Minibinder design against a VOC domain protein

The site on this VOC domain-containing protein from Pseudomonadota poses a mixed chemical problem. Its strands and loops place aromatic side chains among acidic and basic ones, so a binder must cover nonpolar surface while accommodating both kinds of charge. All structures and binding outcomes here are computed predictions, not assay results.

Target sequence: MSAPARAFAPTRLQNVYLVAEQPAALHAFYSEALGLSLKFADGERWYQYGVGGGNVSLACREEAAPATSGAVMVFEVADFDGAAERIAAAGGQVLGLRDMGPHGAVLSLRDPEGHVVQLFRRSPPADAKARS

Starting binder, 93 residues: GREEIRRLIEEKIDESAREAQEAAEAGIDEPSPEDAELSQRFYEEYPEEAREFSDALRARVLELYGMPPRPKHVVIAAGKMIRDLQRFLRARQ

Computed backbone of the complex, before any changes:
Amino acid sequence: MSAPARAFAPTRLQNVYLVAEQPAALHAFYSEALGLSLKFADGERWYQYGVGGGNVSLACREEAAPATSGAVMVFEVADFDGAAERIAAAGGQVLGLRDMGPHGAVLSLRDPEGHVVQLFRRSPPADAKARS
Amino acid sequence: GREEIRRLIEEKIDESAREAQEAAEAGIDEPSPEDAELSQRFYEEYPEEAREFSDALRARVLELYGMPPRPKHVVIAAGKMIRDLQRFLRARQ
Repeated sequence: MSAPARAFAPTRLQNVYLVAEQPAALHAFYSEALGLSLKFADGERWYQYGVGGGNVSLACREEAAPATSGAVMVFEVADFDGAAERIAAAGGQVLGLRDMGPHGAVLSLRDPEGHVVQLFRRSPPADAKARS
Repeated sequence: GREEIRRLIEEKIDESAREAQEAAEAGIDEPSPEDAELSQRFYEEYPEEAREFSDALRARVLELYGMPPRPKHVVIAAGKMIRDLQRFLRARQ
């Protein structure tokens, strides 16, 4: 049986980021030593690189989900309907939902092994309603 | 000089906050390469003023809209402000 479509099924790997304790020094490693190409930086708060059509980033602690060490995968989803119940039933833990208005919304979770993952839902464009 | 840059930041901060918010509302997912390059050069050439702009912008967006802006939209707003700064400096010559 094929699985039914769900609103929170990932449609794109939006980003993978590391939480950087010393963002500028870590940026120098990834850009100068490893040769990643910077797409943009917001001071020392966020560095974002393009790699093969994907995004890899460095986030200062304030821009990141509360996480231990390691990487945070960010999956883009259409919506969060049913996600909290499905995650909890599968042994995960929803950490919270941050609604950022026009910036979109992020659902943070821990998988059954405690890795922090984020689901990101973008907001519709401001003029989307004009089409109906 | 630097004092003129700070004055322009003060004059434009409300507009910059609206630009960041409008980019978010439009669903813009990434700065243009031009905005990214302008923002990067601003940090390189005027690091103190760039930090001051970033701090002021974040504070103003939070005050007006109830949440801090995303880094990608800060960079877009910075690009717009930097183009205004360049225009201002050319007009003085």

Mutations are always in the binder. Each trial is built on, and compared with, the best design so far, initially the starting binder.

Trial 1. With Tyr43→Arg, Met67→Phe and Val75→Ile, predicted binding is reduced. In helix 2, Arg43 only grazes the target's Gly43, where tyrosine packed. Phe67, in a loop, trades the target's His103 for Asp99 and Pro102, while Ile75 in helix 4 keeps valine's contacts. Binder Ala36 also leaves the target's Phe40. Lost packing may explain the result, but no mutation is isolated.

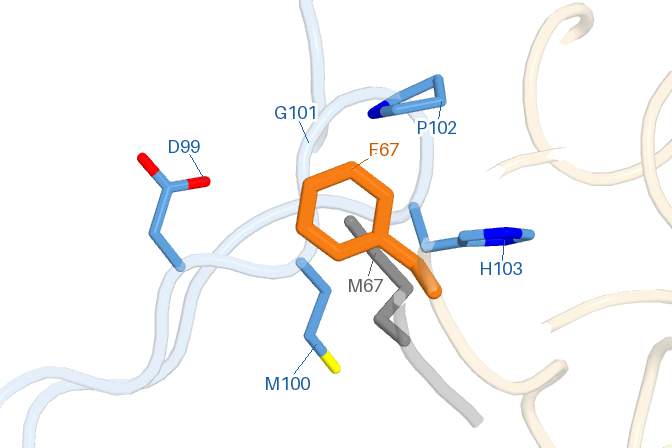
Met67→Phe beside target Asp99 to His103, with the old side chain gray, the new one orange and target residues blue. Only one of the repeated predictions is pictured each time, with dashes for its possible hydrogen bonds; the text counts only contacts that most of the models share.

Trial 2. The Glu25→Leu, Ala36→Trp, Gln40→Met variant's predicted affinity falls sharply, and no reliable complex emerges. Glu25 in helix 1 had rested on the target's Pro102. In helix 2, Ala36 lay against the target's Phe40, and binder Gln40 was marginal. Tryptophan may be too large for alanine's place.

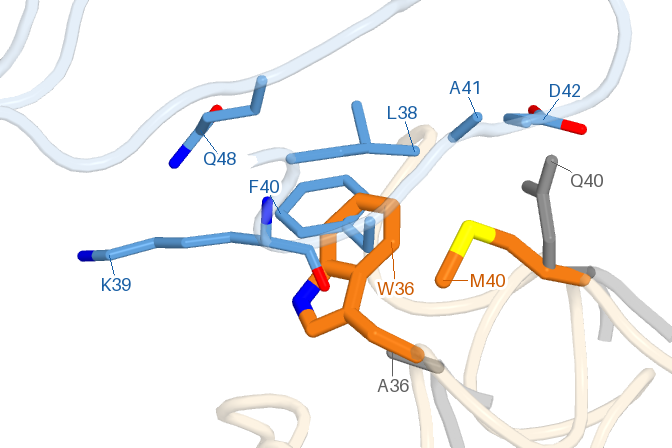
Ala36→Trp and Gln40→Met, overlaid on the earlier pose, near target Leu38 to Asp42 and Gln48.

Trial 3. I'd call Glu25→Ile, Pro31→Met and Pro68→His together a heavy loser for predicted binding. The model cannot place this binder with confidence. Glu25 had packed against target Pro102 and Pro31 against target Phe40, while Pro68 brushed target His103. Replacing both prolines may loosen their loops.

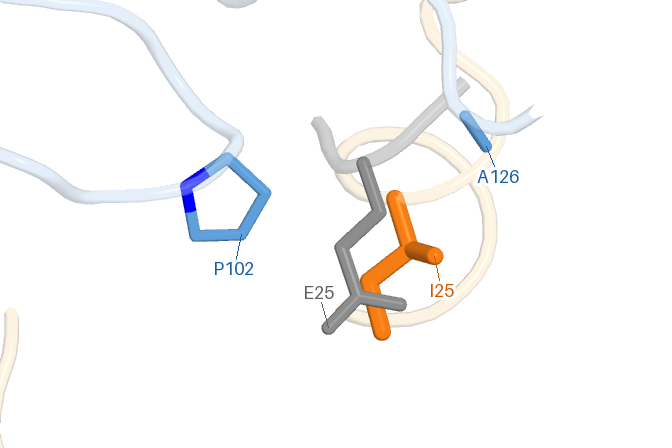
Glu25→Ile near target Pro102 and Ala126.

Trial 4. With Val74→Phe, the binder is predicted to bind less readily. This helix 4 position still meets the target's Asp42, but binder Val75 loses target Phe40, and binder Asp29 loses its salt bridge to target Arg12. The ring finds no new partner and probably nudges the binder out of position.

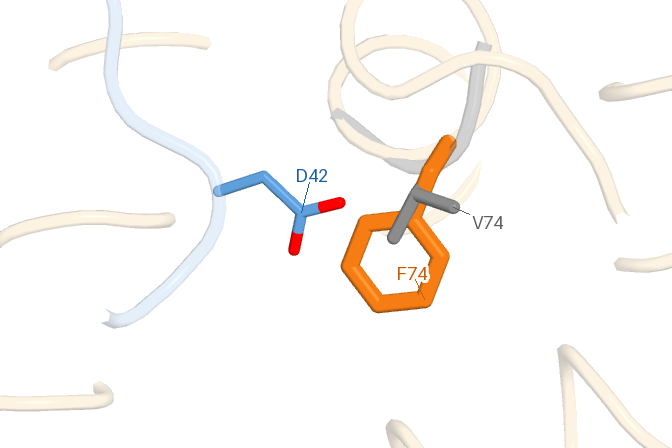
Val74→Phe beside target Asp42.

Trial 5. Predicted binding after Pro68→His, Pro69→Asp and Pro71→Lys is greatly reduced, with no dependable pose. Loop residues Pro68 and Pro69 only skimmed target His103, but Pro71, at the start of helix 4, sat against target Asp42, Trp46 and Glu63. Both that fit and the backbone rigidity of proline are plausibly lost.

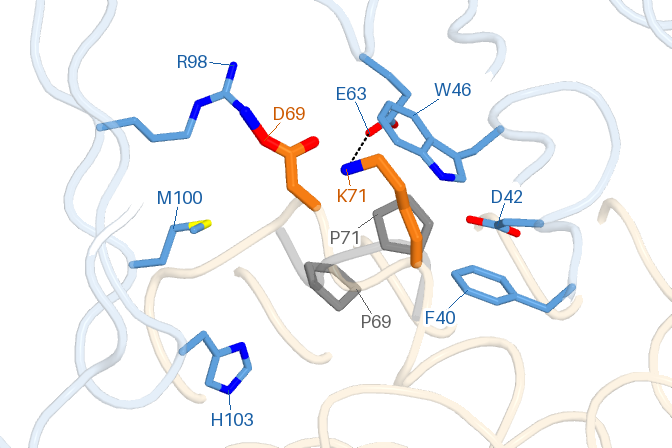
Pro71→Lys and Pro69→Asp near target Asp42, Trp46, Glu63 and His103.

Trial 6. The Gln21→Arg, Glu25→Thr, Pro31→Ala variant's computed affinity drops steeply, and its placement is uncertain. Gln21 in helix 1 was peripheral, whereas Glu25 and Pro31 packed against the target's Pro102 and Phe40. Their smaller replacements may cover those residues poorly, though the effects cannot be separated.

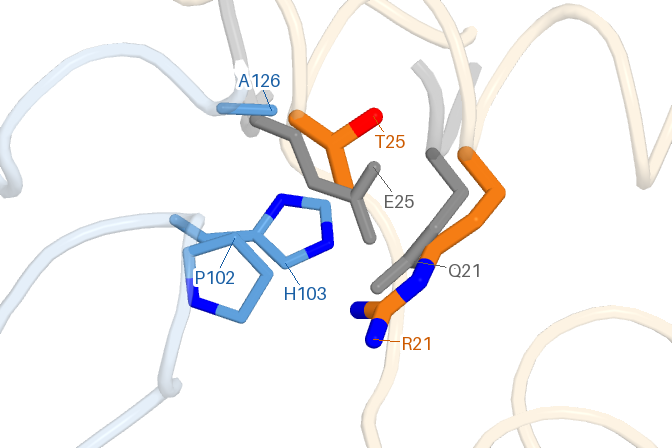
Glu25→Thr and Gln21→Arg near target Pro102, His103 and Ala126.

Trial 7. I'd call Glu37→Ala, Met67→Arg and Lys72→Pro a winner for predicted binding, and the set is carried forward. Arg67 keeps methionine's packing on target Met100 and Gly101, gives up His103, and adds a salt bridge and a backbone hydrogen bond to target Asp99. Pro72 meets target Phe40 as lysine did and may stiffen the start of helix 4. Position 37 in helix 2 has no steady contact either way.

Elsewhere, binder Glu30 gains a hydrogen bond to target Gln48, binder Arg70 pairs with target Glu63, and binder His73 packs on target His103, which binder Ala24 leaves. Arginine suits an acidic neighbor, but the credit belongs to the set.

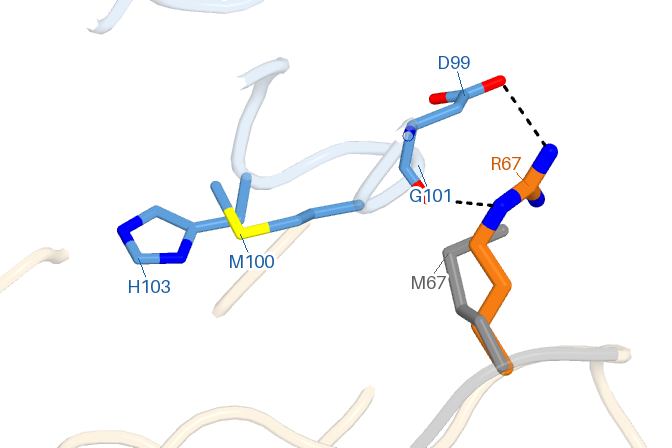
Met67→Arg with target Asp99, Met100, Gly101 and His103.

Trial 8. With Asp29→Asn, Arg58→Ala and Pro68→Leu, the binder is expected to bind far less readily, and no convincing pose is found. Asp29, in a loop, had paired with target Arg122. Arg58 in helix 3 had paired with target Glu63, while lying against the like-charged target Arg45. Neutral replacements cannot form these salt bridges, a likely cost alongside the loss of a loop proline.

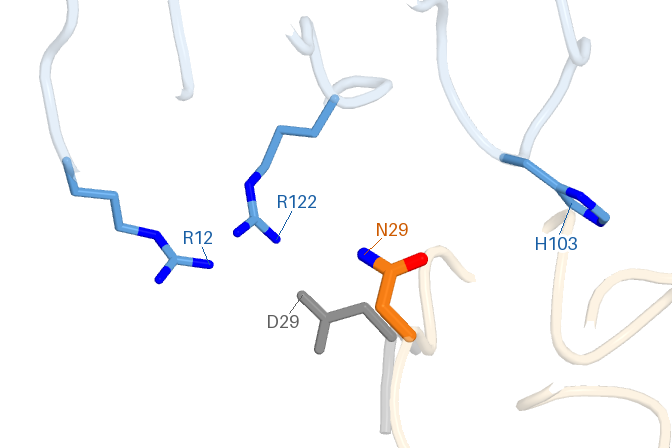
Asp29→Asn near target Arg12, His103 and Arg122.

Trial 9. Predicted binding after Asp29→Glu, Glu52→Leu and Ala56→Lys improves, and all three are kept. Where aspartate reached only target Arg122, the longer Glu29 also bridges to target Arg12, although it approaches the acidic target Glu76. Binder Val75 slips off target Phe40. Positions 52 and 56 in helix 3 make no steady contact, so glutamate's reach is the likeliest explanation, though it is not tested alone.

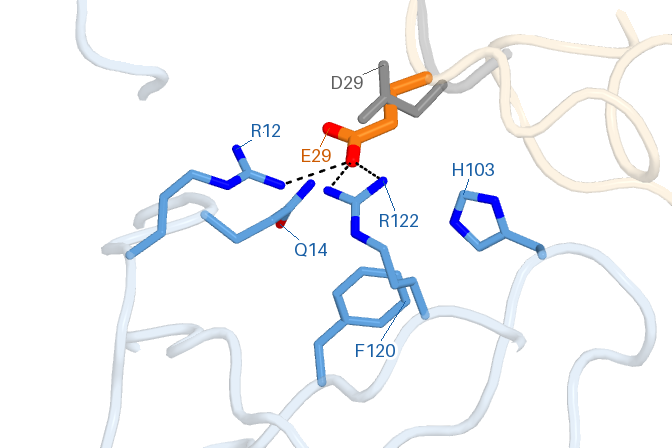
Asp29→Glu with target Arg12, Gln14, Phe120 and Arg122.

Trial 10. The Glu29→Trp variant's predicted affinity decreases. Tryptophan packs against the target's His103 and Phe120 but forfeits the salt bridges to Arg12 and Arg122, and binder Glu30 loses contact with target Phe40. Aromatic packing apparently does not repay the lost charge pairing.

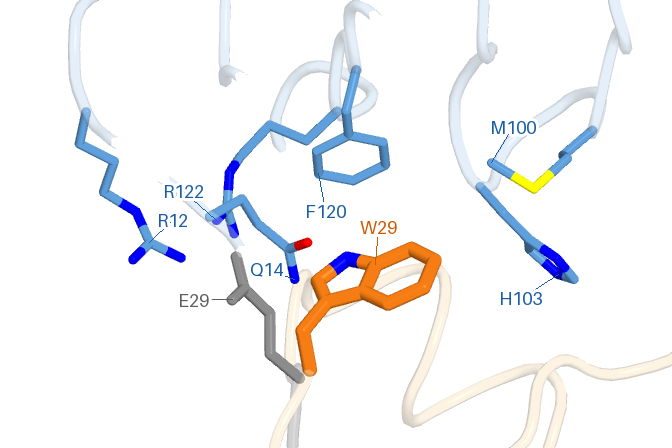
Glu29→Trp among target Arg12, His103, Phe120 and Arg122.

Trial 11. I'd call Gln21→Leu neutral for predicted binding, and it is not kept. Glutamine brushed target Pro102, while leucine packs on target His103. Binder Glu29 and Arg70 gain contact with target Phe120, but binder Ala24 leaves target Pro102, and Glu29 moves away from both target Arg12 and Glu76. The gains and losses seem to cancel.

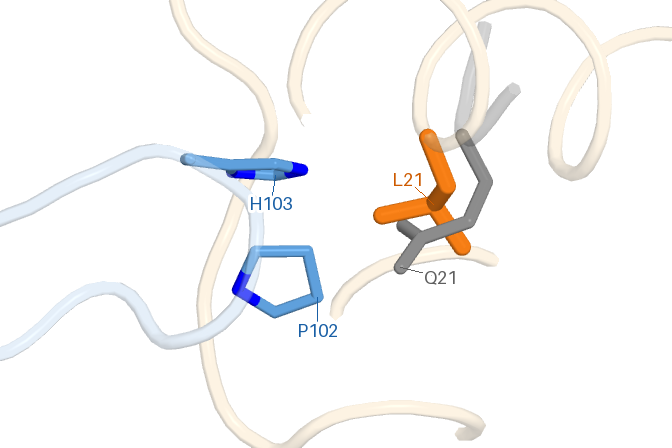
Gln21→Leu beside target Pro102 and His103.

Trial 12. With Arg67→Asn, Arg70→Leu and Pro72→Phe, the modelled binder binds less readily. Asn67 keeps the backbone hydrogen bond to target Asp99 but loses the salt bridge and packs only on target Met100. Leu70 retains target Met100 and His103 without arginine's charge interactions. Phe72 adds target His103 to its Phe40 contact, while binder Glu30 loses Phe40. The shorter, neutral residue at 67 is one plausible cause.

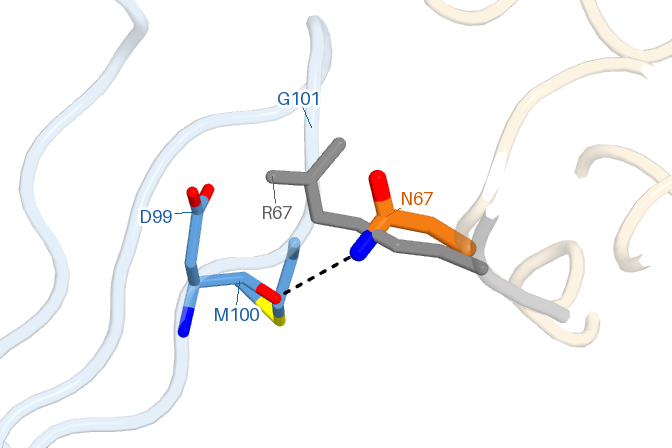
Arg67→Asn with target Asp99, Met100 and Gly101.

Trial 13. Predicted binding after Ala24→Gln, Gln40→Val and Pro72→Tyr is much reduced, leaving no trustworthy pose. Ala24 in helix 1 had packed against target Pro102 and Pro72 against target Phe40, so larger side chains may crowd both spots. Valine, replacing the marginal binder Gln40, is also less suited to a helix.

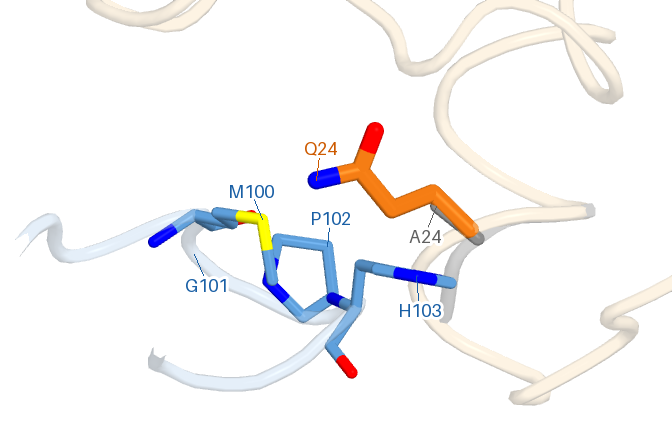
Ala24→Gln, overlaid on the earlier pose, near target Met100 to His103.

Trial 14. The Arg70→Gln variant's predicted affinity increases, and it becomes the best design so far. This loop position keeps its packing on target Met100 and His103. It gives up a salt bridge to target Glu63 but no longer holds a positive charge near target Arg98. Relief of that repulsion may outweigh the lost pair, especially as binder Arg58 also pairs with Glu63. Leucine removed the same charge in trial 12, where the accompanying mutations could have masked a benefit.

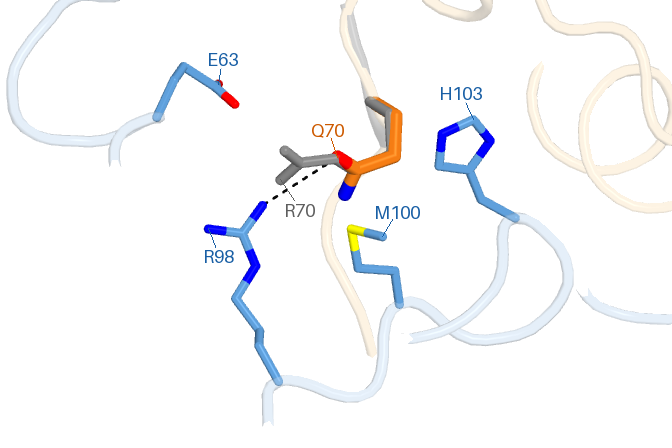
Arg70→Gln among target Glu63, Arg98, Met100 and His103.

Trial 15. I'd call Gln40→Ile, Arg58→Leu and Arg67→Val a severe loser in the prediction, which gives no settled complex. Binder Gln40 hardly touched target Leu38, but Arg58 and Arg67 formed salt bridges to target Glu63 and Asp99. Hydrocarbon side chains cannot pair with those acids, which probably contributes.

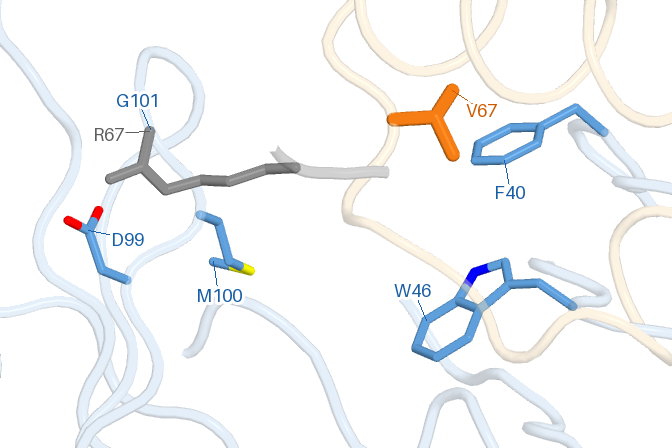
Arg67→Val, overlaid on the earlier pose, near target Asp99, Met100 and Gly101.

Trial 16. With Val75→Tyr, the binder is predicted to bind far less readily. Valine packed on target Asp42, whereas tyrosine lies against target Phe40 and Ala41. Binder Tyr43 gains packing and a backbone hydrogen bond at target Ala41, and binder Arg51 reaches target Glu44. However, binder Glu30 and Ala36 both lose target Phe40, and Glu30 loses its hydrogen bond to target Gln48. The bulky ring appears to displace better contacts than it creates.

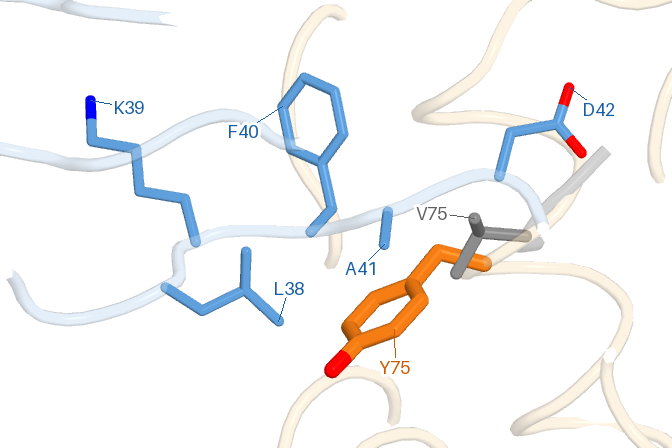
Val75→Tyr beside target Leu38 to Asp42.

Trial 17. Predicted binding after Arg87→Ala is essentially unchanged, and arginine stays. Neither side chain at this helix 4 position makes steady contact with the target, consistent with the lack of effect.

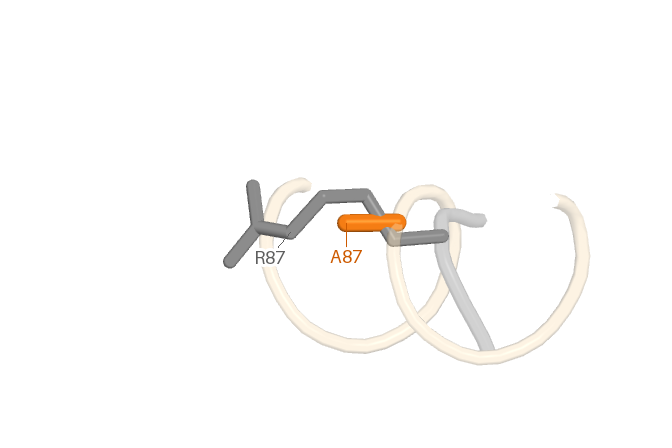
Arg87→Ala, with no target residue close enough to be drawn.

Trial 18. The Glu30→Trp, Val74→Ala, Val75→Leu variant's computed affinity decreases greatly, and no credible pose remains. Loop residue Glu30 had packed on target Lys39 and Phe40, with a salt bridge to Lys39 and a hydrogen bond to Gln48. Tryptophan cannot reproduce that network, and resizing both valines may also spoil their fit against target Asp42.

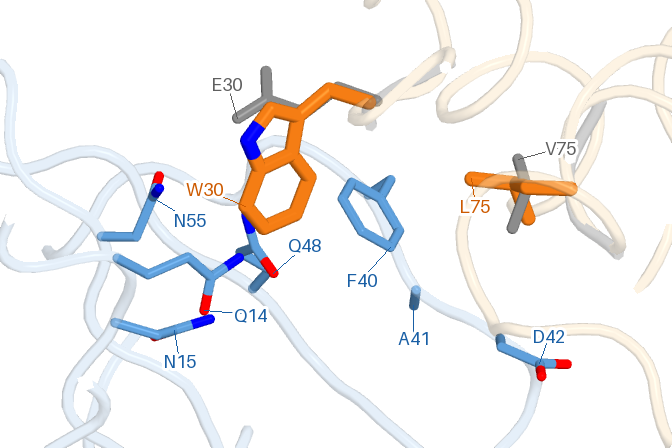
Glu30→Trp and Val75→Leu, overlaid on the earlier pose, near target Phe40, Asp42, Gln48 and Asn55.

The best design overall comes from trial 14 and carries Asp29→Glu, Glu37→Ala, Glu52→Leu, Ala56→Lys, Met67→Arg, Arg70→Gln and Lys72→Pro. It is predicted to bind far better than the starting binder, with a confidently modelled interface.

Final sequence: GREEIRRLIEEKIDESAREAQEAAEAGIEEPSPEDAALSQRFYEEYPEEARLFSDKLRARVLELYGRPPQPPHVVIAAGKMIRDLQRFLRARQ

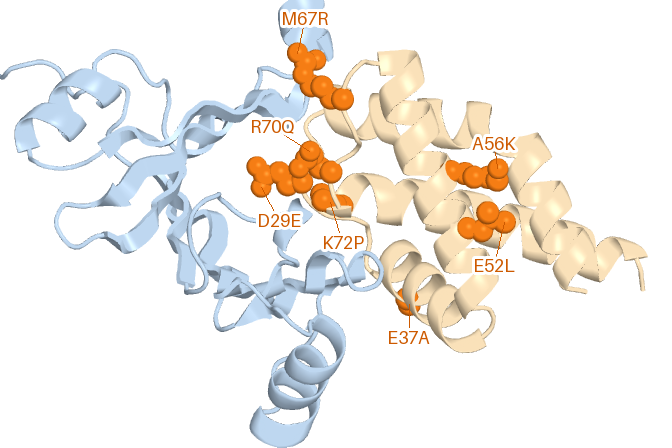
The final complex, with the target pale blue, the binder pale orange and side chains that differ from the start as orange spheres.

The predictions favor a binder whose charges match their local surroundings. That means glutamate at 29 for the target's Arg12 and Arg122, glutamate at 30 for its Lys39 and Gln48, and arginines at 58 and 67 for its Glu63 and Asp99. At 70, neutral glutamine is preferred over arginine, covering target Met100 and His103 without bringing charge near Arg98.

The favored packing is mostly compact. Binder Pro31, Ala36 and Pro72 meet target Phe40, binder Pro71 meets target Trp46, and binder Val74 and Val75 meet target Asp42. Binder Ala24 and Glu25 rest on target Pro102, and binder His73 on target His103. The clearest things to avoid are aromatic side chains at 29, 74 and 75, each of which lowers predicted binding on its own. Replacing the binder's prolines, Glu25, Glu30 or the arginines at 58 and 67 also looks unfavorable, though that evidence comes only from combined mutations.